# Side-chain replacements in a minibinder against ribosomal RNA large subunit methyltransferase H

The target is ribosomal RNA large subunit methyltransferase H from Gammaproteobacteria.

Target sequence: MADVRLIAIGQKMPDWVQTACTEYLSRFRHQFNLILEDLPASKKAGTAAKEEHRKRMLDRLKPSDFLVLLDERGKSYSTVELAEQLTRWELTSRSLVFALGGADGWCEGMCERADSQWSLSRLVFPHPLARIIVVEQLYRADSVRRGHPYHRS

Starting binder sequence: GNSYFKSEEEFKKEMKEEFKRILKLLKEYEEENGEDGSLYKEAKEEMEEIIDEMVEEWKKQQQ

In silico complex, binder last:
């Protein structure tokens, strides 16, 4: 599989979040290469901020990219379901991009562009932690696909 | 809905499960790199605070 991108709005994370993300990314080597990219958060608020986030995000995408939007309106997956879904996304042969929004989420225009929408959890996590949760869930799902014992821990 | 939790105990358990693997990863990282354990300790303390805050917010939504 080619490189998979996770593009996230905003950059302020606690040190342990940054370290955990970096460590998970290094553990993906050879089979599922996840690359984390950051976009600056808008200094505006509400709808205006979401429009700036949409523009910045679209500027980082090609029309041919397969966009999975992290959004509470999307589908929730168990770990096994996410593992199966990740395989289906890879079968499209399009470059896979996950997009994690700012604190206020994504505007309708981003939902319209998205090829799939993923709701991270039944739990509503503080935004600064969302990156490590996404990264861990993708790692856990990939572990299930390969039979790696990580997911059983 | 089917996704909401029935008790405080169930809610806390689910949140702890979300963090459990990340804490284990941080502990392994520090052991492998000869670190003093301060990242693991800081992460655990913040996660416990976050869990307490989310439980209180969940309780308010149940009332």
């Amino acid at each position: 599989m080619a490189d998979v991108r996770l593009i996230a709005i905003g950059q302020k994370m606690p040190d342990w979040v940054q370290t955990a993300c970096t460590e998970y990314l290094s553990r993906f080597r050879h089979q599922f290469n996840l690359i984390l990219e950051d976009l600056p958060a808008s200094k505006k608020a509400g709808t205006a901020a979401k429009e700036e986030h949409r523009k910045r995000m679209l500027d980082r995408l090609k029309p041919s990219d397969f966009l999975v939007l992290l959004d509470e309106r999307g589908k929730s997956y168990s770990t096994v379901e996410l593992a199966e879904q990740l395989t289906r996304w890879e079968l499209t042969s399009r470059s896979l991009v996950f997009a994690l929004g700012g604190a206020d989420g994504w505007c309708e225009g981003m939902c319209e562009r998205a090829d799939s929408q993923w709701s991270l959890s039944r739990l509503v996590f503080p935004h600064p932690l969302a990156r490590i949760i996404v990264v861990e869930q993708l790692y856990r799902a990939d572990s299930v696909r390969r039979g790696h014992p990580y997911h059983r821990s | 809905g089917n996704s909401y939790f029935k008790s405080e105990e169930e809610f806390k358990k689910e949140m702890k499960e979300e963090f459990k693997r990340i804490l284990k990863l941080l502990k392994e990282y520090e052991e492998e790199n000869g670190e003093d354990g301060s990242l693991y300790k800081e992460a655990k303390e913040e996660m416990e605070e976050i869990i307490d805050e989310m439980v209180e917010e969940w309780k308010k939504q149940q009332q």

All structures and binding effects here are computed rather than measured, and may be mistaken.

1. Binder Glu14 grazes target Leu123, and binder Glu46 hydrogen-bonds to target Trp16. Before p.Glu14Tyr with p.Glu46Asp goes on an order sheet, is it predicted to hurt binding? No, it is essentially neutral, so the starting design remains the parent sequence. Tyr14 finds no lasting contact, while Asp46 keeps the hydrogen bond and rests against Trp16, suggesting that either acid suits that ring.

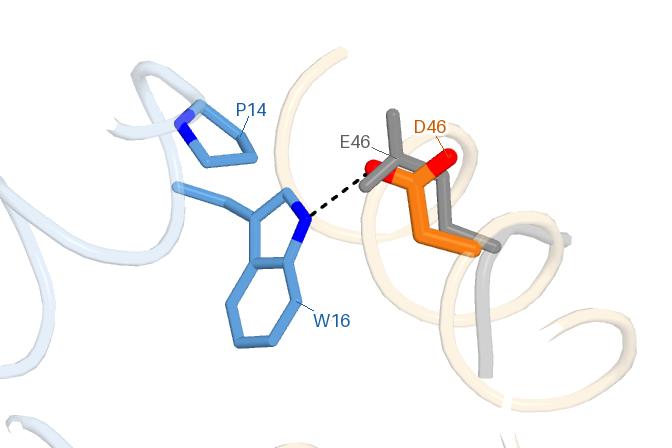
Replacement p.Glu46Asp, with the old side chain gray, the new one orange, and target Pro14 and Trp16 blue. These views use one predicted model apiece and draw its polar contacts as dashes; the text counts only contacts that most of the models share.

2. Binder Leu25 touches target Ala20, Glu23, Tyr24 and Arg27; binder Leu39 touches target Asp15, Trp16 and Thr19. How does predicted affinity change with p.Leu25Phe and p.Leu39Val? It holds steady, and the parent sequence stays. Phe25 gives up Ala20 and Val39 gives up Asp15, but their remaining packing apparently suffices.

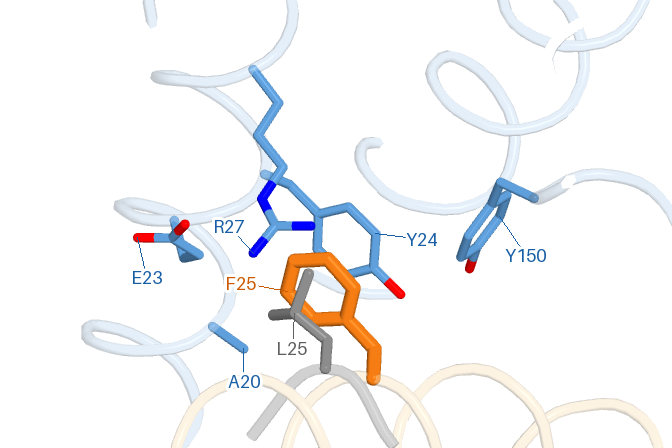
Replacement p.Leu25Phe with target Ala20, Glu23, Tyr24 and Arg27.

3. Binder Ser3 has no stable contact, Phe19 meets target Phe125 and Leu129, Lys20 hydrogen-bonds to target Ser153's backbone, and Met54 meets target Pro126. How do p.Ser3Glu, p.Phe19Leu, p.Lys20Arg and p.Met54Tyr affect the computed favorability of binding? It is about the same, and none is kept. Glu3 stays free, Leu19 touches target Leu129 and Ile133, and Arg20 preserves the bond. Tyr54 retains Pro126 and hydrogen-bonds to target Val124's backbone. Largely conserved roles may explain the tie.

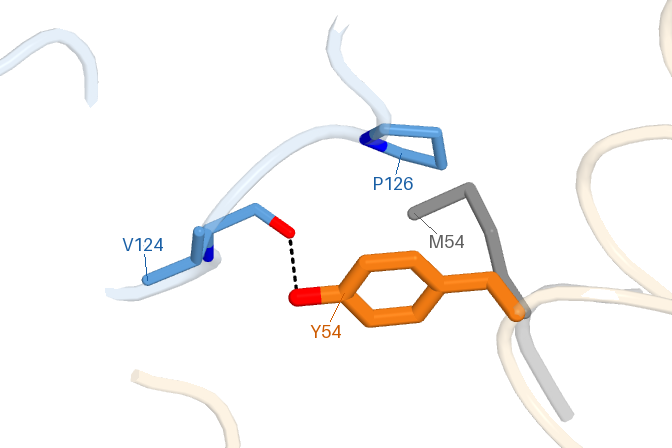
Replacement p.Met54Tyr with target Val124 and Pro126, the parent overlaid on the mutant pose.

4. Binder Gly1 and Tyr4 lack stable contacts, Leu25 touches target Ala20, Glu23, Tyr24 and Arg27, and Ala43 touches target Trp16. Is the mutant with p.Gly1Asn, p.Tyr4Phe, p.Leu25Val and p.Ala43Gly a better predicted binder than the parent sequence? Yes, and it becomes the new parent. Asn1 stays free, Phe4 reaches target Ser76, Val25 releases only Ala20, and Gly43 hardly meets Trp16. Binder Arg21 gains a salt bridge to target Glu136 and a backbone hydrogen bond to target Tyr24, though some packing on target Leu123 and Phe125 disappears. Compact valine may let the first helix settle differently, but no replacement can be credited alone.

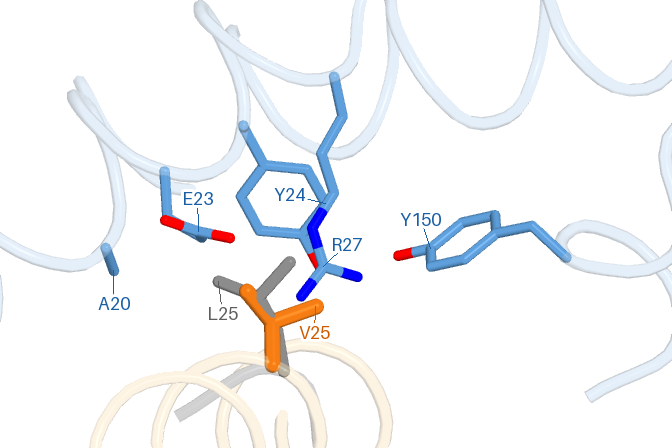
Replacement p.Leu25Val with target Ala20, Glu23, Tyr24 and Arg27.

5. Binder Phe19 now rests on target Ile133, and binder Glu42 on target Trp16. Are p.Phe19Trp and p.Glu42Leu expected to hurt binding? Yes, predicted binding suffers greatly, and both are dropped. No reliable bound arrangement emerges, so contacts cannot explain the loss; the larger tryptophan might crowd the interface.

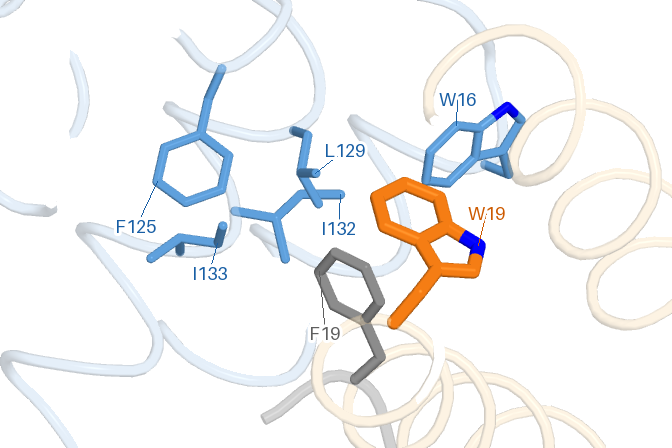
Replacement p.Phe19Trp with target Phe125, Leu129, Ile132 and Ile133.

6. Binder Glu18 lies near the like-charged target Glu136, and binder Glu28 forms a salt bridge with target Arg27. What happens to predicted affinity with p.Glu18Arg and p.Glu28Gln? It falls, and the parent sequence stays. Arg18 only brushes target Gln137, Gln28 hydrogen-bonds to Arg27, and binder Arg21 trades its Glu136 bridge and target Tyr24 bond for backbone bonds to target Tyr150 and His151. The lost charge pairs probably outweigh any relief from repulsion.

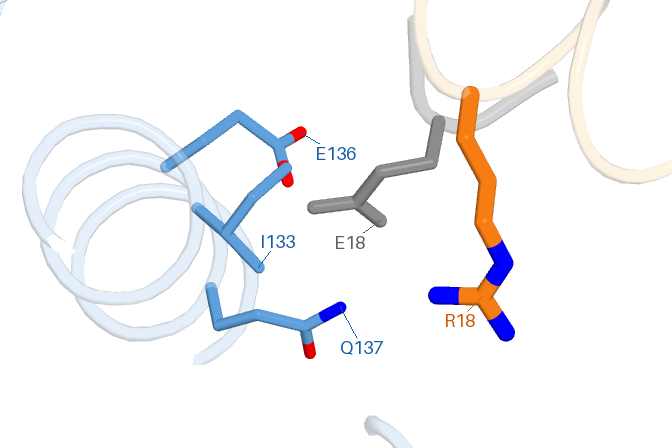
Replacement p.Glu18Arg with target Ile133, Glu136 and Gln137.

7. Binder Met15 lacks a stable contact, Leu26 touches target Trp16, Thr19 and Ala20, Gly43 grazes Trp16, and Ile50 touches target Pro126 and Leu129. How does the computed favorability of binding respond to p.Met15Val, p.Leu26Lys, p.Gly43Glu and p.Ile50Met? It drops sharply, and none is kept. The mutant cannot be placed with confidence. Burying charges beside Trp16 is a plausible cause.

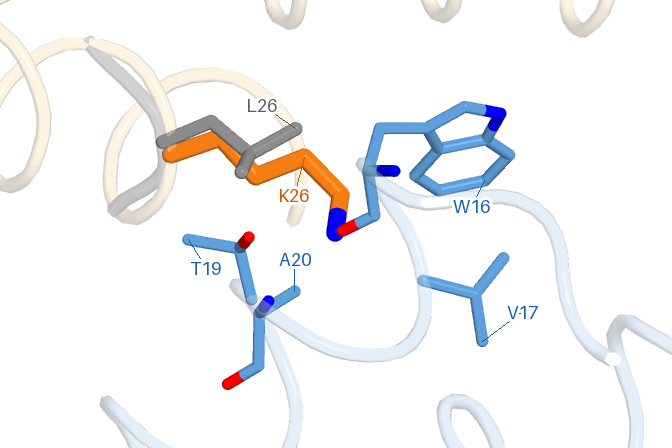
Replacement p.Leu26Lys overlaid on the parent pose, with target Trp16, Thr19 and Ala20.

8. Neither Met15 nor Trp58 of the binder touches the target consistently. Do p.Met15Leu and p.Trp58Met make a better predicted binder? No, the mutant is on par with the parent sequence, which stays. Leu15 reaches target Phe125 and Met58 reaches target Leu123, so added hydrophobic contacts need not raise predicted affinity.

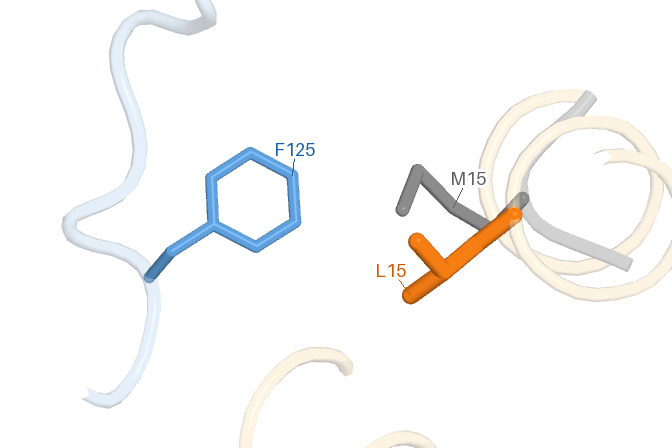
Replacement p.Met15Leu with target Phe125.

9. Binder Val25 sits against target Glu23, Tyr24 and Arg27, while binder Trp58 has no lasting contact. Would p.Val25Met with p.Trp58Phe hurt modelled binding? Yes, it suffers, and both are dropped. Met25 adds target Ala20, Phe58 stays free, and binder Arg21 loses its backbone bond to Tyr24. A longer side chain at 25 may hold the helix away, though Phe58 could contribute.

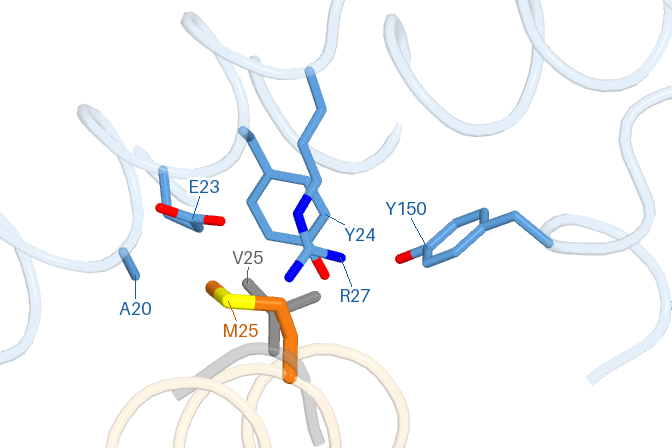
Replacement p.Val25Met with target Ala20, Glu23, Tyr24 and Arg27.

10. Binder Phe4 touches target Ser76, Glu18 neighbors target Glu136, and Leu26 touches target Trp16, Thr19 and Ala20. Binder Arg21 pairs with Glu136, bonds to target Tyr24, and lies against target Arg140, Tyr150 and Ser153. How does predicted affinity change with p.Phe4Arg, p.Glu18Asn, p.Arg21Glu and p.Leu26Phe? It falls steeply, and the parent sequence stays. There is no trustworthy complex to inspect, but charge reversal beside Glu136 and extra bulk beside Trp16 are both suspects.

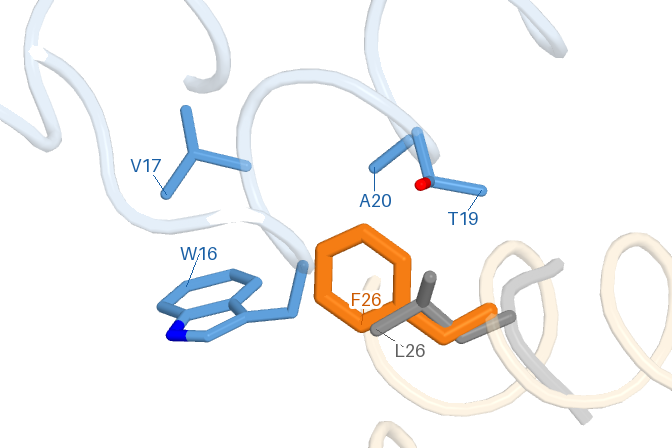
Replacement p.Leu26Phe overlaid on the parent pose, with target Trp16, Thr19 and Ala20.

11. Binder Asn2 has no stable contact, Leu26 touches target Trp16, Thr19 and Ala20, Glu42 rests on Trp16, and Gly43 grazes it. How do p.Asn2Tyr, p.Leu26Met, p.Glu42Ala and p.Gly43Tyr affect the computed favorability of binding? It goes far down, and none is kept. The binder docks differently: Met26 meets target Phe125 and Leu129, Ala42 meets target Leu123, and Tyr43 meets target Leu123, Phe125 and Ile133, while Tyr2 stays free. Tyrosine at 43 may leave no room for Trp16.

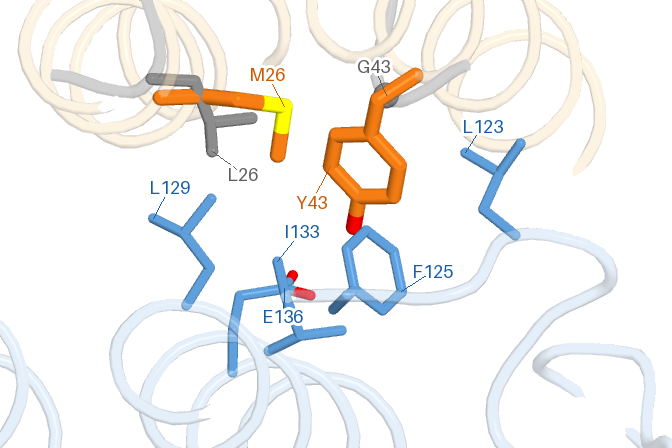
Replacements p.Leu26Met and p.Gly43Tyr with target Leu123, Phe125, Leu129 and Ile133, the parent overlaid on the mutant pose.

12. Binder Glu18 neighbors target Glu136, Val25 touches target Glu23, Tyr24 and Arg27, Glu28 pairs with Arg27, and Gly43 grazes target Trp16. Is the p.Glu18Lys, p.Val25Trp, p.Glu28Asp and p.Gly43Leu mutant a better predicted binder than the parent sequence? No, it is far poorer and is set aside. Its placement is too uncertain to read contacts from, though crowding at 25 and 43 would fit the earlier mutants.

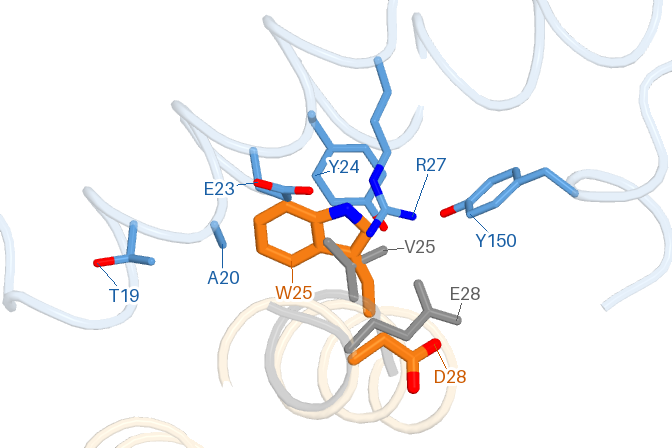
Replacements p.Val25Trp and p.Glu28Asp overlaid on the parent pose, with target Glu23, Tyr24 and Arg27.

13. Binder Phe4 touches target Ser76, Glu46 both packs against and hydrogen-bonds to target Trp16, and Met15 and Trp58 lack stable contacts. Are p.Phe4Tyr, p.Met15Phe, p.Glu46Ile and p.Trp58Met predicted to hurt binding? Yes, severely, and the parent sequence stays. Tyr4 only brushes target Arg122, Phe15 meets target Phe125, and Met58 stays free. Ile46 still touches Trp16 but cannot accept a hydrogen bond from its ring, which may account for part of the loss.

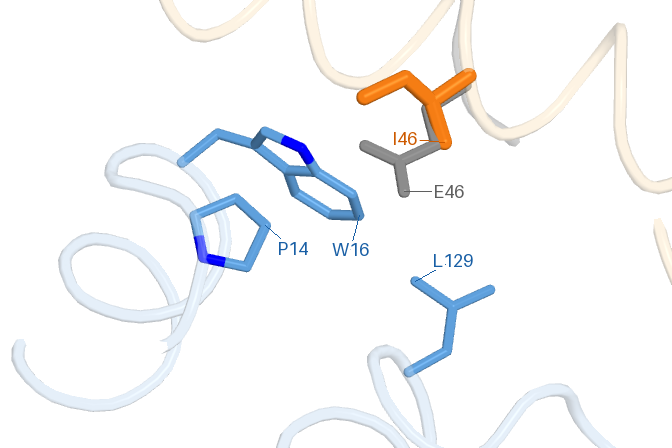
Replacement p.Glu46Ile with target Pro14, Trp16 and Leu129.

14. Binder Glu18 lies near target Glu136, and binder Gly43 scarcely reaches target Trp16. What happens to predicted affinity with p.Glu18Met and p.Gly43Ala? It rises, and this mutant becomes the parent sequence. Met18 lies against target Ile133 and Glu136, the restored Ala43 meets Trp16, and binder Phe4 adds target Tyr77 and Ser78. Exchanging repulsion for nonpolar packing probably helps, as may alanine's methyl group and helix preference; their effects are not separated.

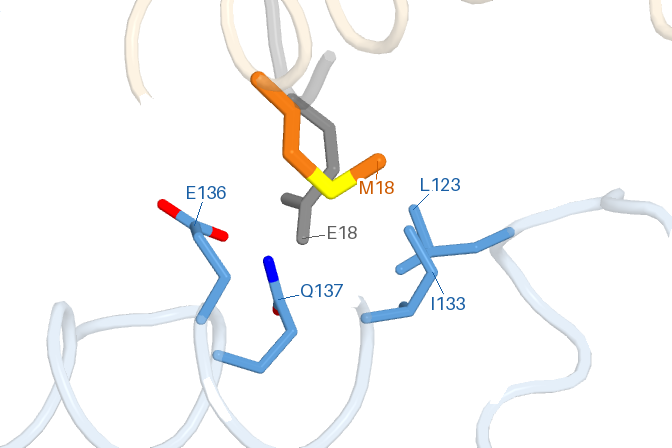
Replacement p.Glu18Met with target Leu123, Ile133, Glu136 and Gln137.

15. Binder Phe11 touches target Leu123 and Val124, Leu39 touches target Asp15, Trp16 and Thr19, Glu42 touches Trp16, and Trp58 now touches Val124. How does the computed favorability of binding respond to p.Phe11Val, p.Leu39Tyr, p.Glu42Gly and p.Trp58Ser? It goes down, and none is kept. Tyr39 retains leucine's partners, but Val11 and Ser58 lose Val124, Gly42 hardly reaches Trp16, and binder Phe4 leaves target Ser76, Tyr77 and Ser78. The smaller side chains probably cover the target less well.

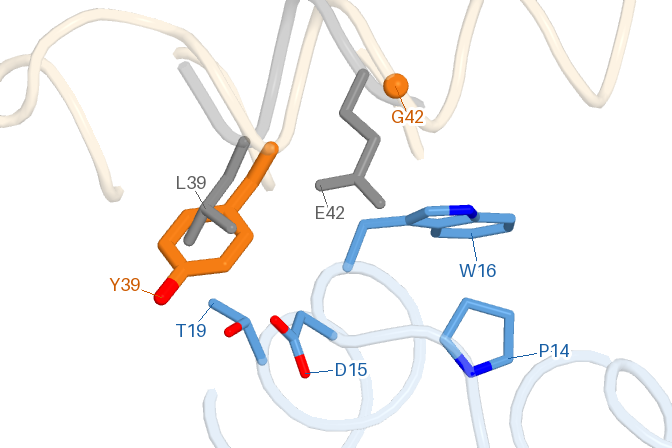
Replacements p.Leu39Tyr and p.Glu42Gly with target Pro14, Asp15, Trp16 and Thr19.

16. Binder Phe4 touches target Ser76, Tyr77, Ser78 and Arg122; Phe11, target Leu123 and Val124; Met18, target Ile133 and Glu136; and Met54, target Val124, Phe125 and Pro126. Do p.Phe4Trp, p.Phe11Met, p.Met18Ala and p.Met54Lys make a better predicted binder? No, a far poorer one, so the parent sequence stays. Trp4 keeps only Arg122, Met11 disengages, Ala18 grazes Leu123, and Lys54 hydrogen-bonds to Val124's backbone. Binder Glu14 also loses a salt bridge to target Arg140. Widespread loss of nonpolar packing is the likely cause.

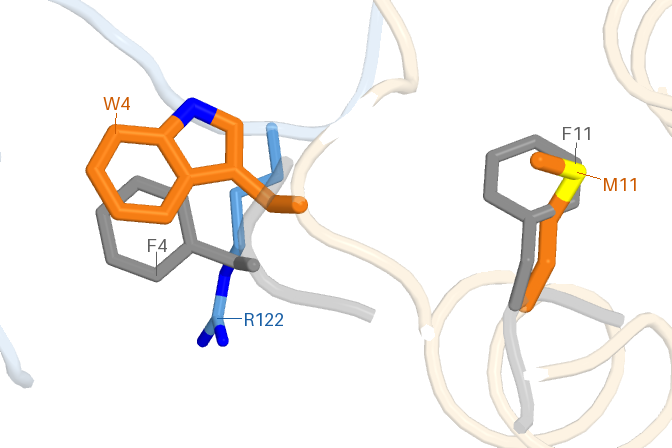
Replacements p.Phe4Trp and p.Phe11Met with target Arg122, the parent overlaid on the mutant pose.

Mutant 14 is the best overall, with a confidently modelled interface and far better predicted binding than the start. It carries p.Gly1Asn, p.Tyr4Phe, p.Glu18Met and p.Leu25Val.

Final binder sequence: NNSFFKSEEEFKKEMKEMFKRILKVLKEYEEENGEDGSLYKEAKEEMEEIIDEMVEEWKKQQQ

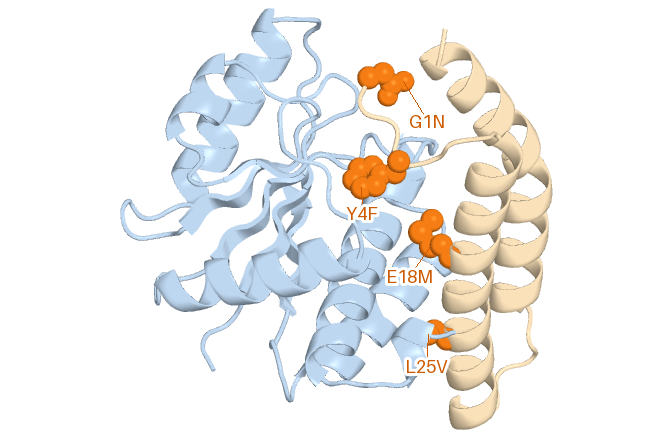
The final complex, with the target pale blue, the binder pale orange, and side chains that differ from the start as orange spheres.

Because replacements always come in groups, preferences at single positions are inferences. The predictions favor surrounding target Trp16 with binder Leu26, Leu39 and Met47, a small residue at 43, and a hydrogen-bond acceptor at 46. They favor large nonpolar side chains, binder Phe11, Met54 and Trp58, along the target's Leu123 to Pro126 loop, and binder Phe4 against target Ser76 to Ser78. On the binder's first helix, they favor nonpolar Met18 and Ile22 against target Ile133 and Ile132, compact Val25 against target Tyr24, and Arg21 and Glu28 paired with target Glu136 and Arg27. They disfavor bulk or charge at binder positions 26 and 43, enlarging Val25, breaking those salt bridges, and trimming the nonpolar side chains that cover the target's loop.